Mutating a minibinder against a Desulfosarcina HPt domain

The target is an HPt domain-containing protein from Desulfosarcina.

Target sequence: MNFQELAEELGLEEEDYRELIELFMETGQADLSQLKTALDAGDAETVSRRAHTLCGSSGNMRLMKLHETAKRIELAADDGRLDNLSDDLNALEEGFANIARSLQG

Starting binder sequence: MSEEEREEIRRRLERYEDILEDLLEQLRELKEEEDEDNERQIKILVLFAILLFIKYKELAEYLKEDNGEDEVDDSYIERLRREFEEILES

Predicted starting complex, target first:
Amino acid sequence: MNFQELAEELGLEEEDYRELIELFMETGQADLSQLKTALDAGDAETVSRRAHTLCGSSGNMRLMKLHETAKRIELAADDGRLDNLSDDLNALEEGFANIARSLQG
Amino acid sequence: MSEEEREEIRRRLERYEDILEDLLEQLRELKEEEDEDNERQIKILVLFAILLFIKYKELAEYLKEDNGEDEVDDSYIERLRREFEEILES
Repeated sequence: MNFQELAEELGLEEEDYRELIELFMETGQADLSQLKTALDAGDAETVSRRAHTLCGSSGNMRLMKLHETAKRIELAADDGRLDNLSDDLNALEEGFANIARSLQG
Repeated sequence: MSEEEREEIRRRLERYEDILEDLLEQLRELKEEEDEDNERQIKILVLFAILLFIKYKELAEYLKEDNGEDEVDDSYIERLRREFEEILES
């Protein structure tokens, strides 16, 4: 994960981007947790809302892999299709884990 | 300052304007949902916007000092700032 390149894409200094990414991680991990709970409960409306929020916030941070994964989940949930999302959920979890490791390094 | 550097600054100001418009639209959506789970996301979005307004002002002042006031028109960015304030006050 190259925070310097992402910051440059947004026109920010890397230090400012890192502050925003830390805030993103806090809210995004809460959204992911709520998404997982809603998925287990079969609550497509909540899955869609939490995925929509993750899609927006990850796009703002230019985290495009997370953005695209959240978009796929949102669209599937909008169609009421919850039974084939395990790969996308794993991709979200790996994405957050990668960011967390980059912040510690 | 070189013409290449001026043009890079102008491109950066335009990029900030585009990002701020996207953030404003997202803020409207979050406020309309009236979902208290959105409070943290609204806080993040507002902090991002504040940072961009500060950076915009710094770069715009830099251009004005080098080329004079007619190089940068502040009316668009001030309209965006007022729209953010109106939504947050509602």

All structures here are computed, and so is every verdict on whether a mutation helps binding, hurts it or leaves it alone; nothing is measured.

Q: What does Phe48Arg do to the starting binder?

A: It is expected to reduce affinity. Phe48, on the binder's second helix, rests against the target's Leu10, Leu20 and Asn60. With arginine there, the complex cannot be modelled reliably, so the new contacts are unknown. A charged group is probably a poor partner for those leucines.

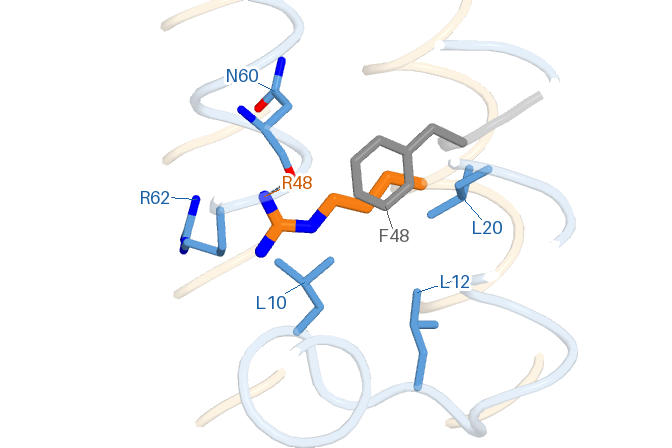
Phe48Arg near target Leu10, Leu20 and Asn60, with the old side chain gray, the new one orange and target residues blue. Throughout, dashed lines are the polar contacts of just the one model drawn; a bond that most other predictions lack is treated as absent in the text.

Q: How does Arg40Met/Gln41Lys, earlier on the same helix, compare?

A: This variant is expected to be a weaker binder. In the parent, Arg40 lies against the target's Thr27, while Gln41 hydrogen-bonds to Thr27 and touches Thr53. The variant has no dependable bound structure, and the loss cannot be assigned to either mutation alone.

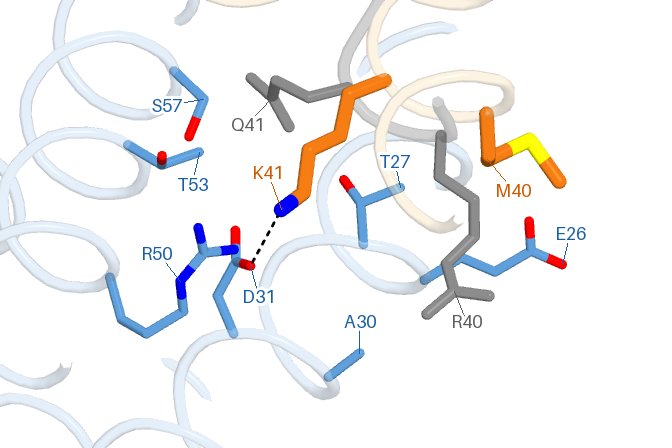
Arg40Met/Gln41Lys near target Thr27, Asp31 and Thr53.

Q: What about Arg40Ser/Phe48Met?

A: The pair gives a predicted gain and becomes the parent. Ser40 keeps the contact with target Thr27 and adds a hydrogen bond to Asp31. Met48, still nonpolar but more flexible than phenylalanine, stays against target Leu20 and Asn60 while leaving Leu10.

Elsewhere, binder Asp37 gains a salt bridge to target Arg50. The hydrogen bonds from binder Glu29 to His52 and binder Asn38 to Arg50 disappear, as does Gln41's contact with Thr53. Either mutation, or both, could be responsible for the gain.

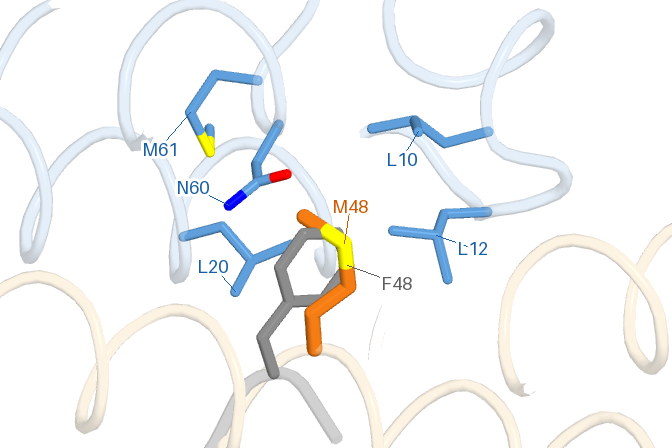
Phe48Met near target Leu10, Leu20 and Asn60.

Q: What happens with Leu51Arg, a turn beyond Met48?

A: Affinity is expected to fall, and the parent stays. Leu51 sits against the target's Asp16 and Leu20. Arginine forms salt bridges with Asp16 and Glu19 but gives up Leu20. The likely lesson is that charge pairs, which must compete with water, do not repay the loss of this hydrophobic contact.

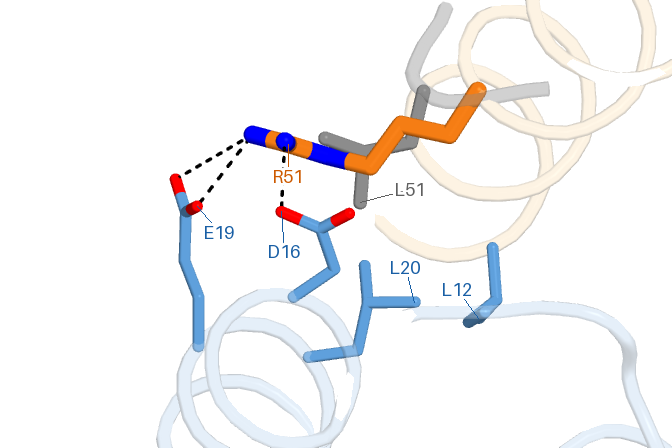
Leu51Arg near target Asp16, Glu19 and Leu20.

Q: How does Gln26Trp, on the binder's first helix, fare?

A: It is inferior by the score. Gln26 hydrogen-bonds to the target's Asn60, whereas the much larger tryptophan only grazes Gly56 and Asn60. It seems to surrender a polar partner without finding a surface to cover. A new salt bridge from binder Asp35 to target Arg49 does not make up the difference.

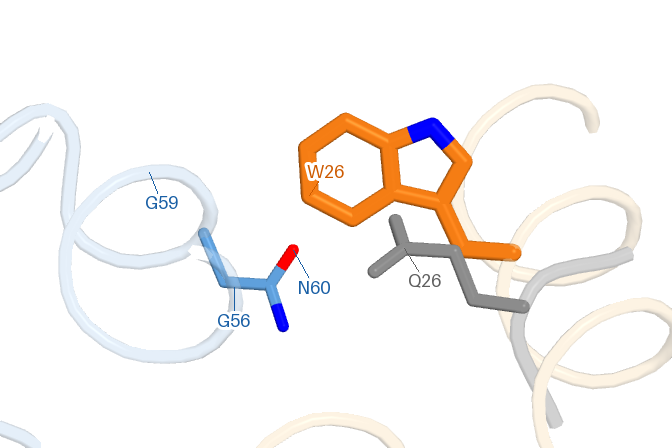
Gln26Trp near target Gly56 and Asn60.

Q: What is the effect of adding a methyl group with Ser40Thr?

A: The result is a predicted loss. Threonine still touches the target's Thr27, but lacks serine's hydrogen bond to Asp31. Both side chains carry a hydroxyl, so the extra branch may be turning it away from the acid.

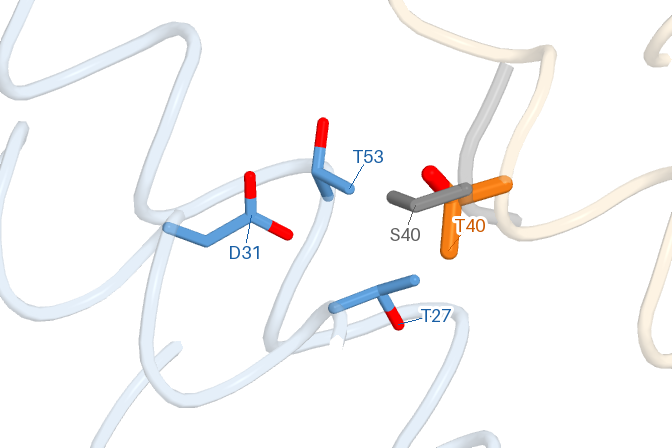
Ser40Thr near target Thr27 and Asp31.

Q: What does Leu45Lys do on the second helix?

A: It is expected to make a far weaker binder. Leu45 only brushes the target's Asn60, yet the lysine variant yields no trustworthy model of the complex. So light a contact does not explain the drop. The leucine may help hold the binder's own helices together, a job that suits a charged residue poorly.

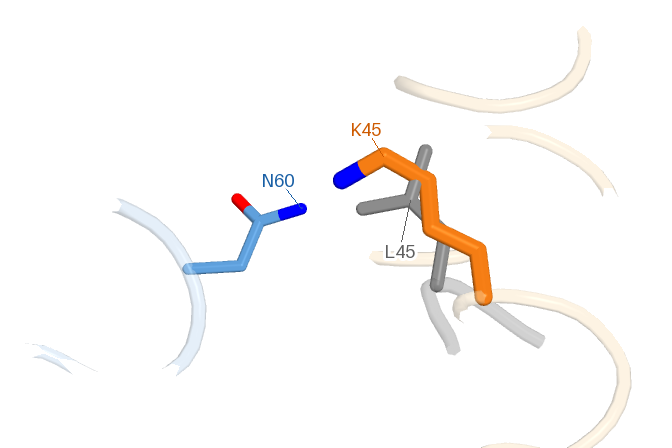
Leu45Lys near target Asn60.

Q: And Lys55Arg, farther along that helix?

A: This mutation is expected to enhance affinity, and it is carried forward. Lys55 forms a salt bridge with the target's Asp16. Arginine keeps it, reaches Glu15 too and lies against Glu13, plausibly because its broad charged tip can span neighboring acids. Binder Asp35 also pairs with target Arg49, and binder Leu45 settles against Asn60, although Gln26 loses its hydrogen bond there.

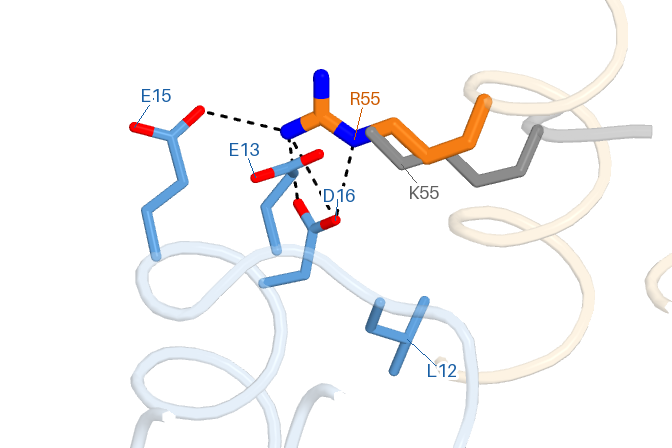
Lys55Arg near target Glu13, Glu15 and Asp16.

Q: With Arg55 in place, what does Leu51Arg do?

A: This time the predicted loss is large. Arginine again trades the target's Leu20 for salt bridges to Asp16 and Glu19. Binder Leu47 also loses target Leu23, and Asp37 loses its backbone hydrogen bond to target Thr53, while a few contacts form elsewhere. The repeat supports a need for nonpolar packing at position 51, and Arg51 may now also compete with Arg55 for Asp16.

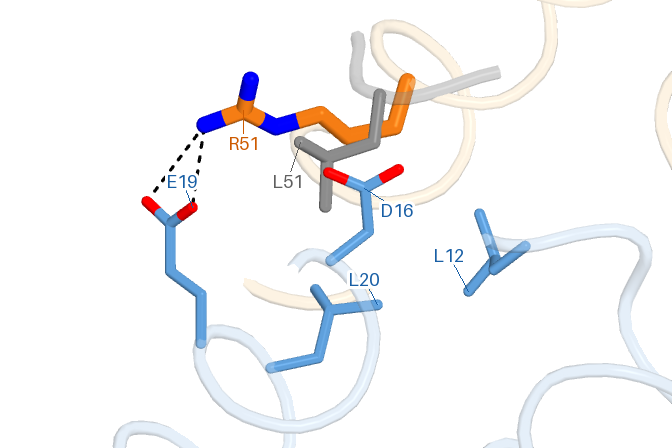
Leu51Arg near target Leu12, Asp16, Glu19 and Leu20.

Q: How does Asp37Tyr/Arg55Tyr, at opposite ends of the interface, compare with the parent?

A: It is expected to be a weaker binder. Tyr37 keeps aspartate's packing on the target's Arg49 and Arg50 and its backbone hydrogen bond to Thr53, but cannot form the salt bridges to those arginines. Tyr55 replaces the salt bridges to target Glu15 and Asp16 with hydrogen bonds to Asp16 and the Glu13 backbone, and touches Leu12. Binder Leu47 also leaves target Glu19 and Leu23. The cost of each mutation cannot be separated.

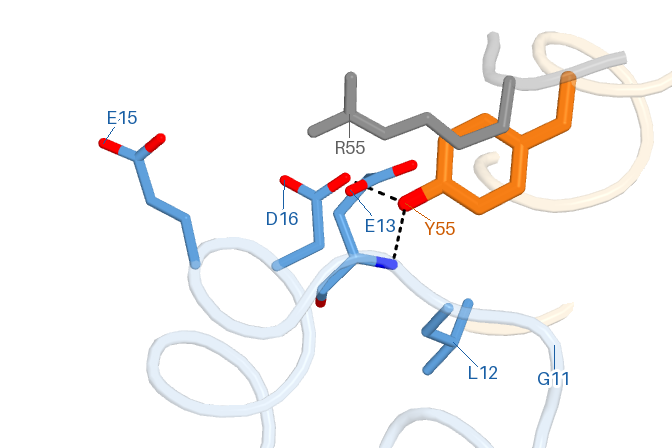
Arg55Tyr near target Leu12, Glu13, Glu15 and Asp16.

Q: What about Asp37Val on its own?

A: It is far superior by the score and becomes the parent. Valine also gives up the salt bridges to the target's Arg49 and Arg50, while still packing on both and keeping the backbone bond to Thr53. Those charge pairs therefore look dispensable. Arginine has a hydrocarbon stem, which a small nonpolar side chain may cover without the cost of stripping water from an acid.

Other changes may contribute. Binder Ile19 meets target Leu10, and the hydrogen bonds from Gln26 to target Asn60 and Ser40 to target Asp31 reappear, though Leu45 eases away from Asn60.

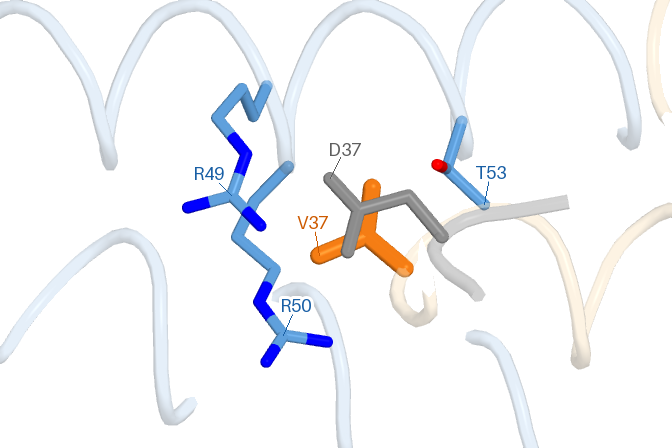
Asp37Val near target Arg49, Arg50 and Thr53.

Q: What does shortening a side chain with Leu51Ala do?

A: It is expected to reduce affinity sharply. Alanine touches the target's Asp16 but cannot reach Leu20, and the neighboring binder Leu47 loses Glu19, Leu20 and Leu23. Both arginine and alanine forfeit Leu20, which suggests that position 51 needs nonpolar bulk as well as nonpolar character.

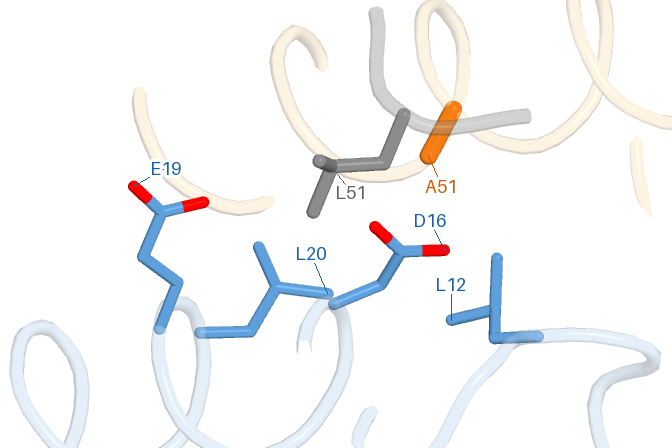
Leu51Ala near target Asp16, Glu19 and Leu20.

Q: How does Glu33Ala/Asn38Asp, on either side of the loop linking the first two helices, fare?

A: The variant is far inferior by the score. Glu33 skims the target's His52, and Ala33 makes no lasting contact. Position 38 only grazes target His52 and Thr53, whether it is asparagine or aspartate. These faint contacts do not explain so large a loss, and neither mutation is tested alone.

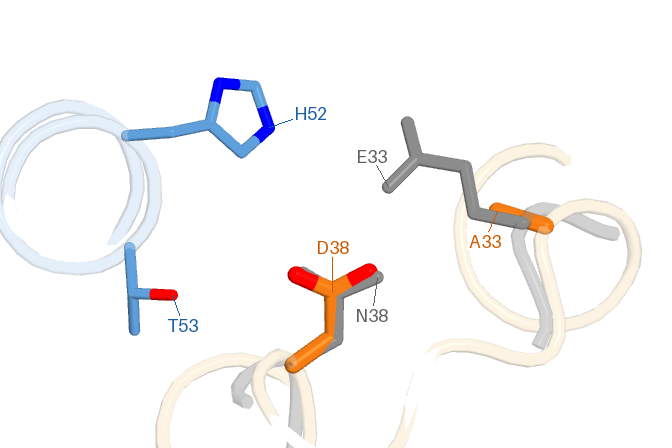
Glu33Ala/Asn38Asp near target His52 and Thr53.

Q: What comes of Tyr16Gln on the first helix?

A: It is expected to give a stronger binder and joins the parent. Like tyrosine, glutamine lies against Gly11 in a target loop and hydrogen-bonds to its backbone, so the aromatic ring appears unnecessary. The new contact is a salt bridge from binder Arg12 to target Glu13, for which the slimmer side chain may leave room.

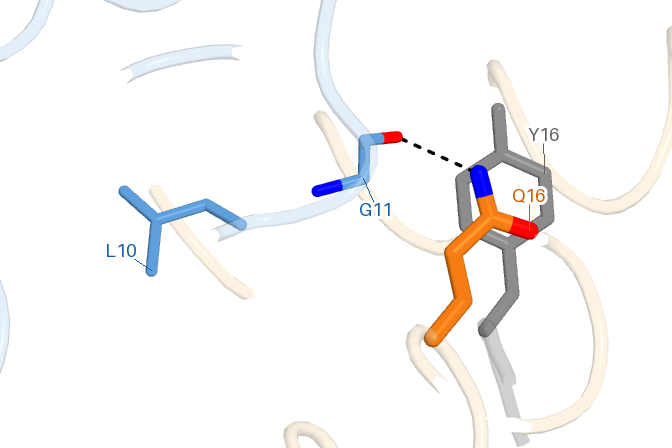
Tyr16Gln near target Leu10 and Gly11.

Q: What does Ile44Leu, in the middle of the interface, change?

A: Predicted affinity stays about level, so Ile44 remains. Isoleucine packs against the target's Leu23 and Phe24, and leucine extends that to Leu20, Ser57 and Met61. Binder Gln41 gains target Thr53 while Val37 loses its backbone bond to it. Either hydrophobic shape seems to serve, and touching more residues is not automatically an advantage.

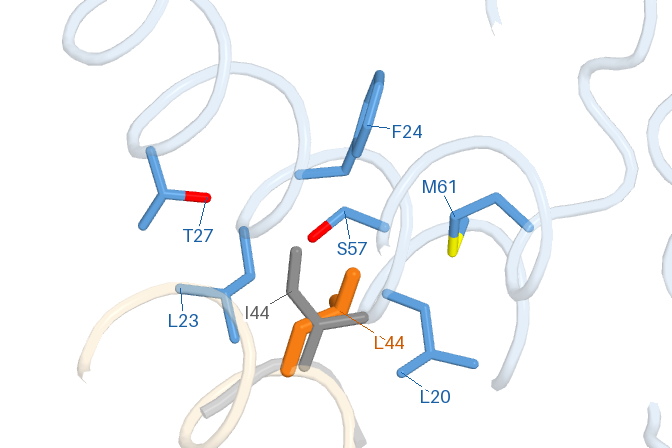
Ile44Leu near target Leu20, Leu23, Phe24, Ser57 and Met61.

Q: And the same swap on the first helix, Ile19Leu?

A: It is about even by the score and is not kept. Both side chains cover the target's Leu10, suggesting that the branch point matters little here. Nearby, binder Leu52 picks up target Gly11 as Gln16 stops packing on it, and Leu45 returns to target Asn60.

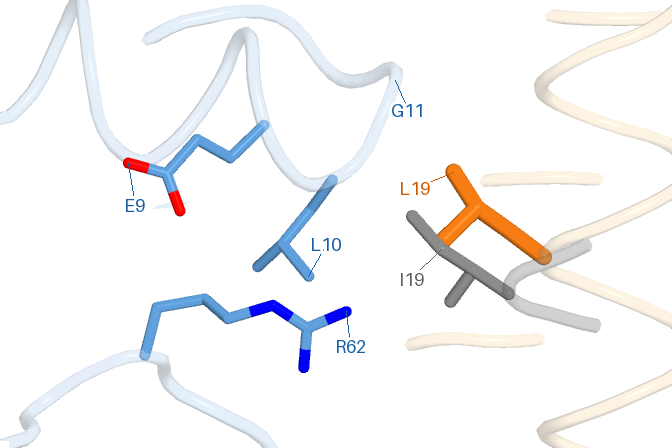
Ile19Leu near target Leu10 and Gly11.

Q: What happens if position 55 is reversed with Arg55Lys?

A: No real change in affinity is expected, and Arg55 stays. Lysine loses the salt bridge to the target's Glu15 but keeps the one to Asp16 and packs on Glu13 and Asp16. Arginine's earlier advantage thus seems to depend on the surrounding design. What the two share is a positive charge beside Asp16.

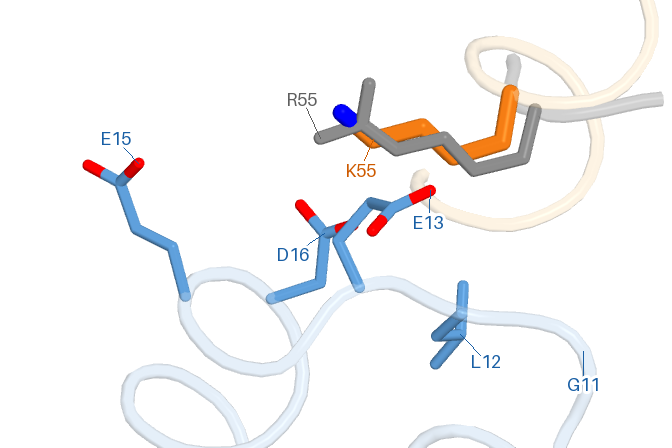
Arg55Lys near target Glu13, Glu15 and Asp16.

Q: How does Arg15Gln, on the first helix, compare?

A: It brings neither a predicted gain nor a loss, and the parent stands. Arg15 hydrogen-bonds to the backbone of the target's Glu8, and glutamine reaches the backbones of Glu8 and Glu9. Since the partner is the main chain rather than the acidic side chains, a neutral hydrogen-bond donor apparently does as well as a charged one.

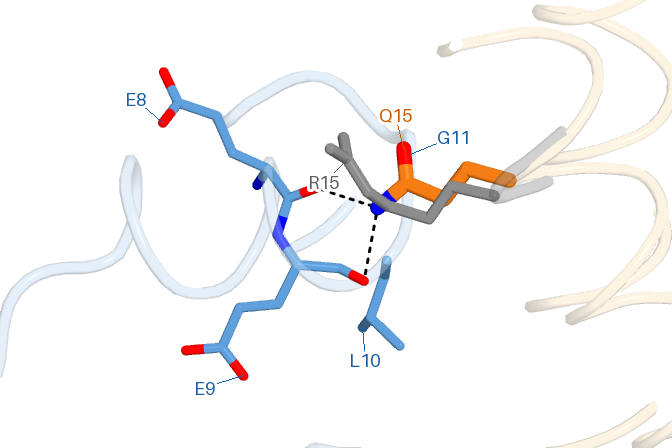
Arg15Gln near target Glu8 and Glu9.

Q: What about Asp35Leu/Glu36Asp, where the binder's loop enters the second helix?

A: The variant is expected to bind about as well as the parent and is not adopted. Asp35's salt bridge to the target's Arg49 disappears, along with Glu36's glancing contact there, and neither replacement engages the target consistently. Binder Val37 exchanges its packing on target Arg50 for a backbone hydrogen bond. Charge pairing with Arg49 again appears optional.

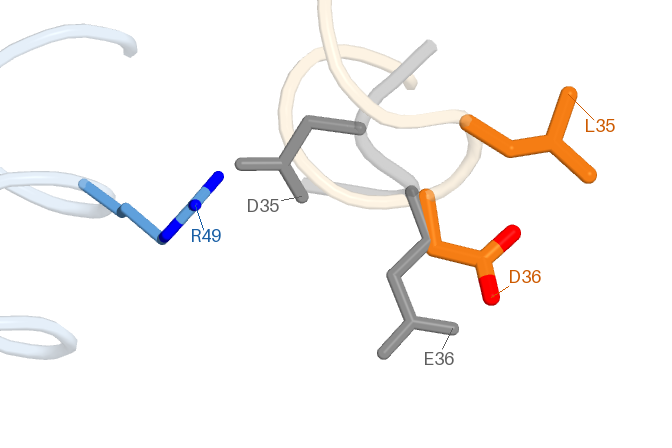
Asp35Leu/Glu36Asp near target Arg49.

The best design overall carries Tyr16Gln/Asp37Val/Arg40Ser/Phe48Met/Lys55Arg. It is expected to be a far stronger binder than the starting design, and its interface is predicted with confidence.

Final binder sequence: MSEEEREEIRRRLERQEDILEDLLEQLRELKEEEDEVNESQIKILVLMAILLFIRYKELAEYLKEDNGEDEVDDSYIERLRREFEEILES

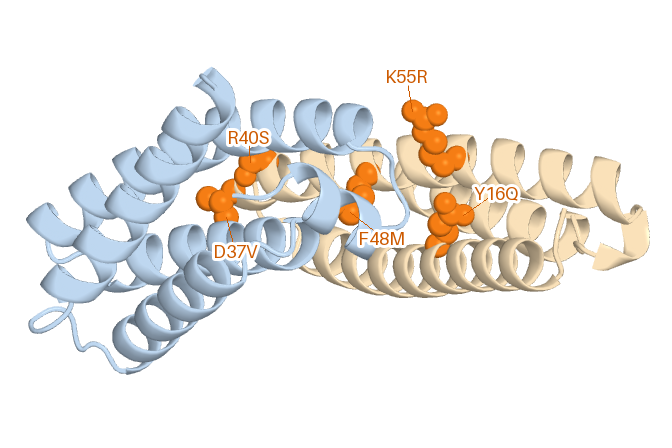
The final complex, with the target pale blue, the binder pale orange and side chains that differ from the start as orange spheres.

The predictions favor a binder whose second helix lays a hydrophobic strip across the target's Leu10, Leu20, Leu23 and Phe24. Binder positions 44, 47, 48 and 51 carry that strip, with isoleucine or leucine at 44, leucine at 47, methionine or perhaps phenylalanine at 48, and a full-sized leucine at 51. Isoleucine or leucine at 19 adds cover for target Leu10, and Leu45 is worth keeping despite its light contact.

Around this core, the predictions favor valine at binder position 37 against target Arg49 and Arg50, serine at 40 near target Asp31, glutamine at 26 facing target Asn60, and a positive charge at 55 for target Asp16. The target backbone from Glu8 to Gly11 suits hydrogen-bond donors: arginine or glutamine at binder position 15, and glutamine at 16.

They argue against positive charges at binder positions 45, 48 and 51, alanine at 51, tryptophan at 26 and threonine at 40. Arg40Met/Gln41Lys, Asp37Tyr/Arg55Tyr and Glu33Ala/Asn38Asp are disfavored as pairs. Above all, avoid giving up the packing on target Leu20 to gain a salt bridge.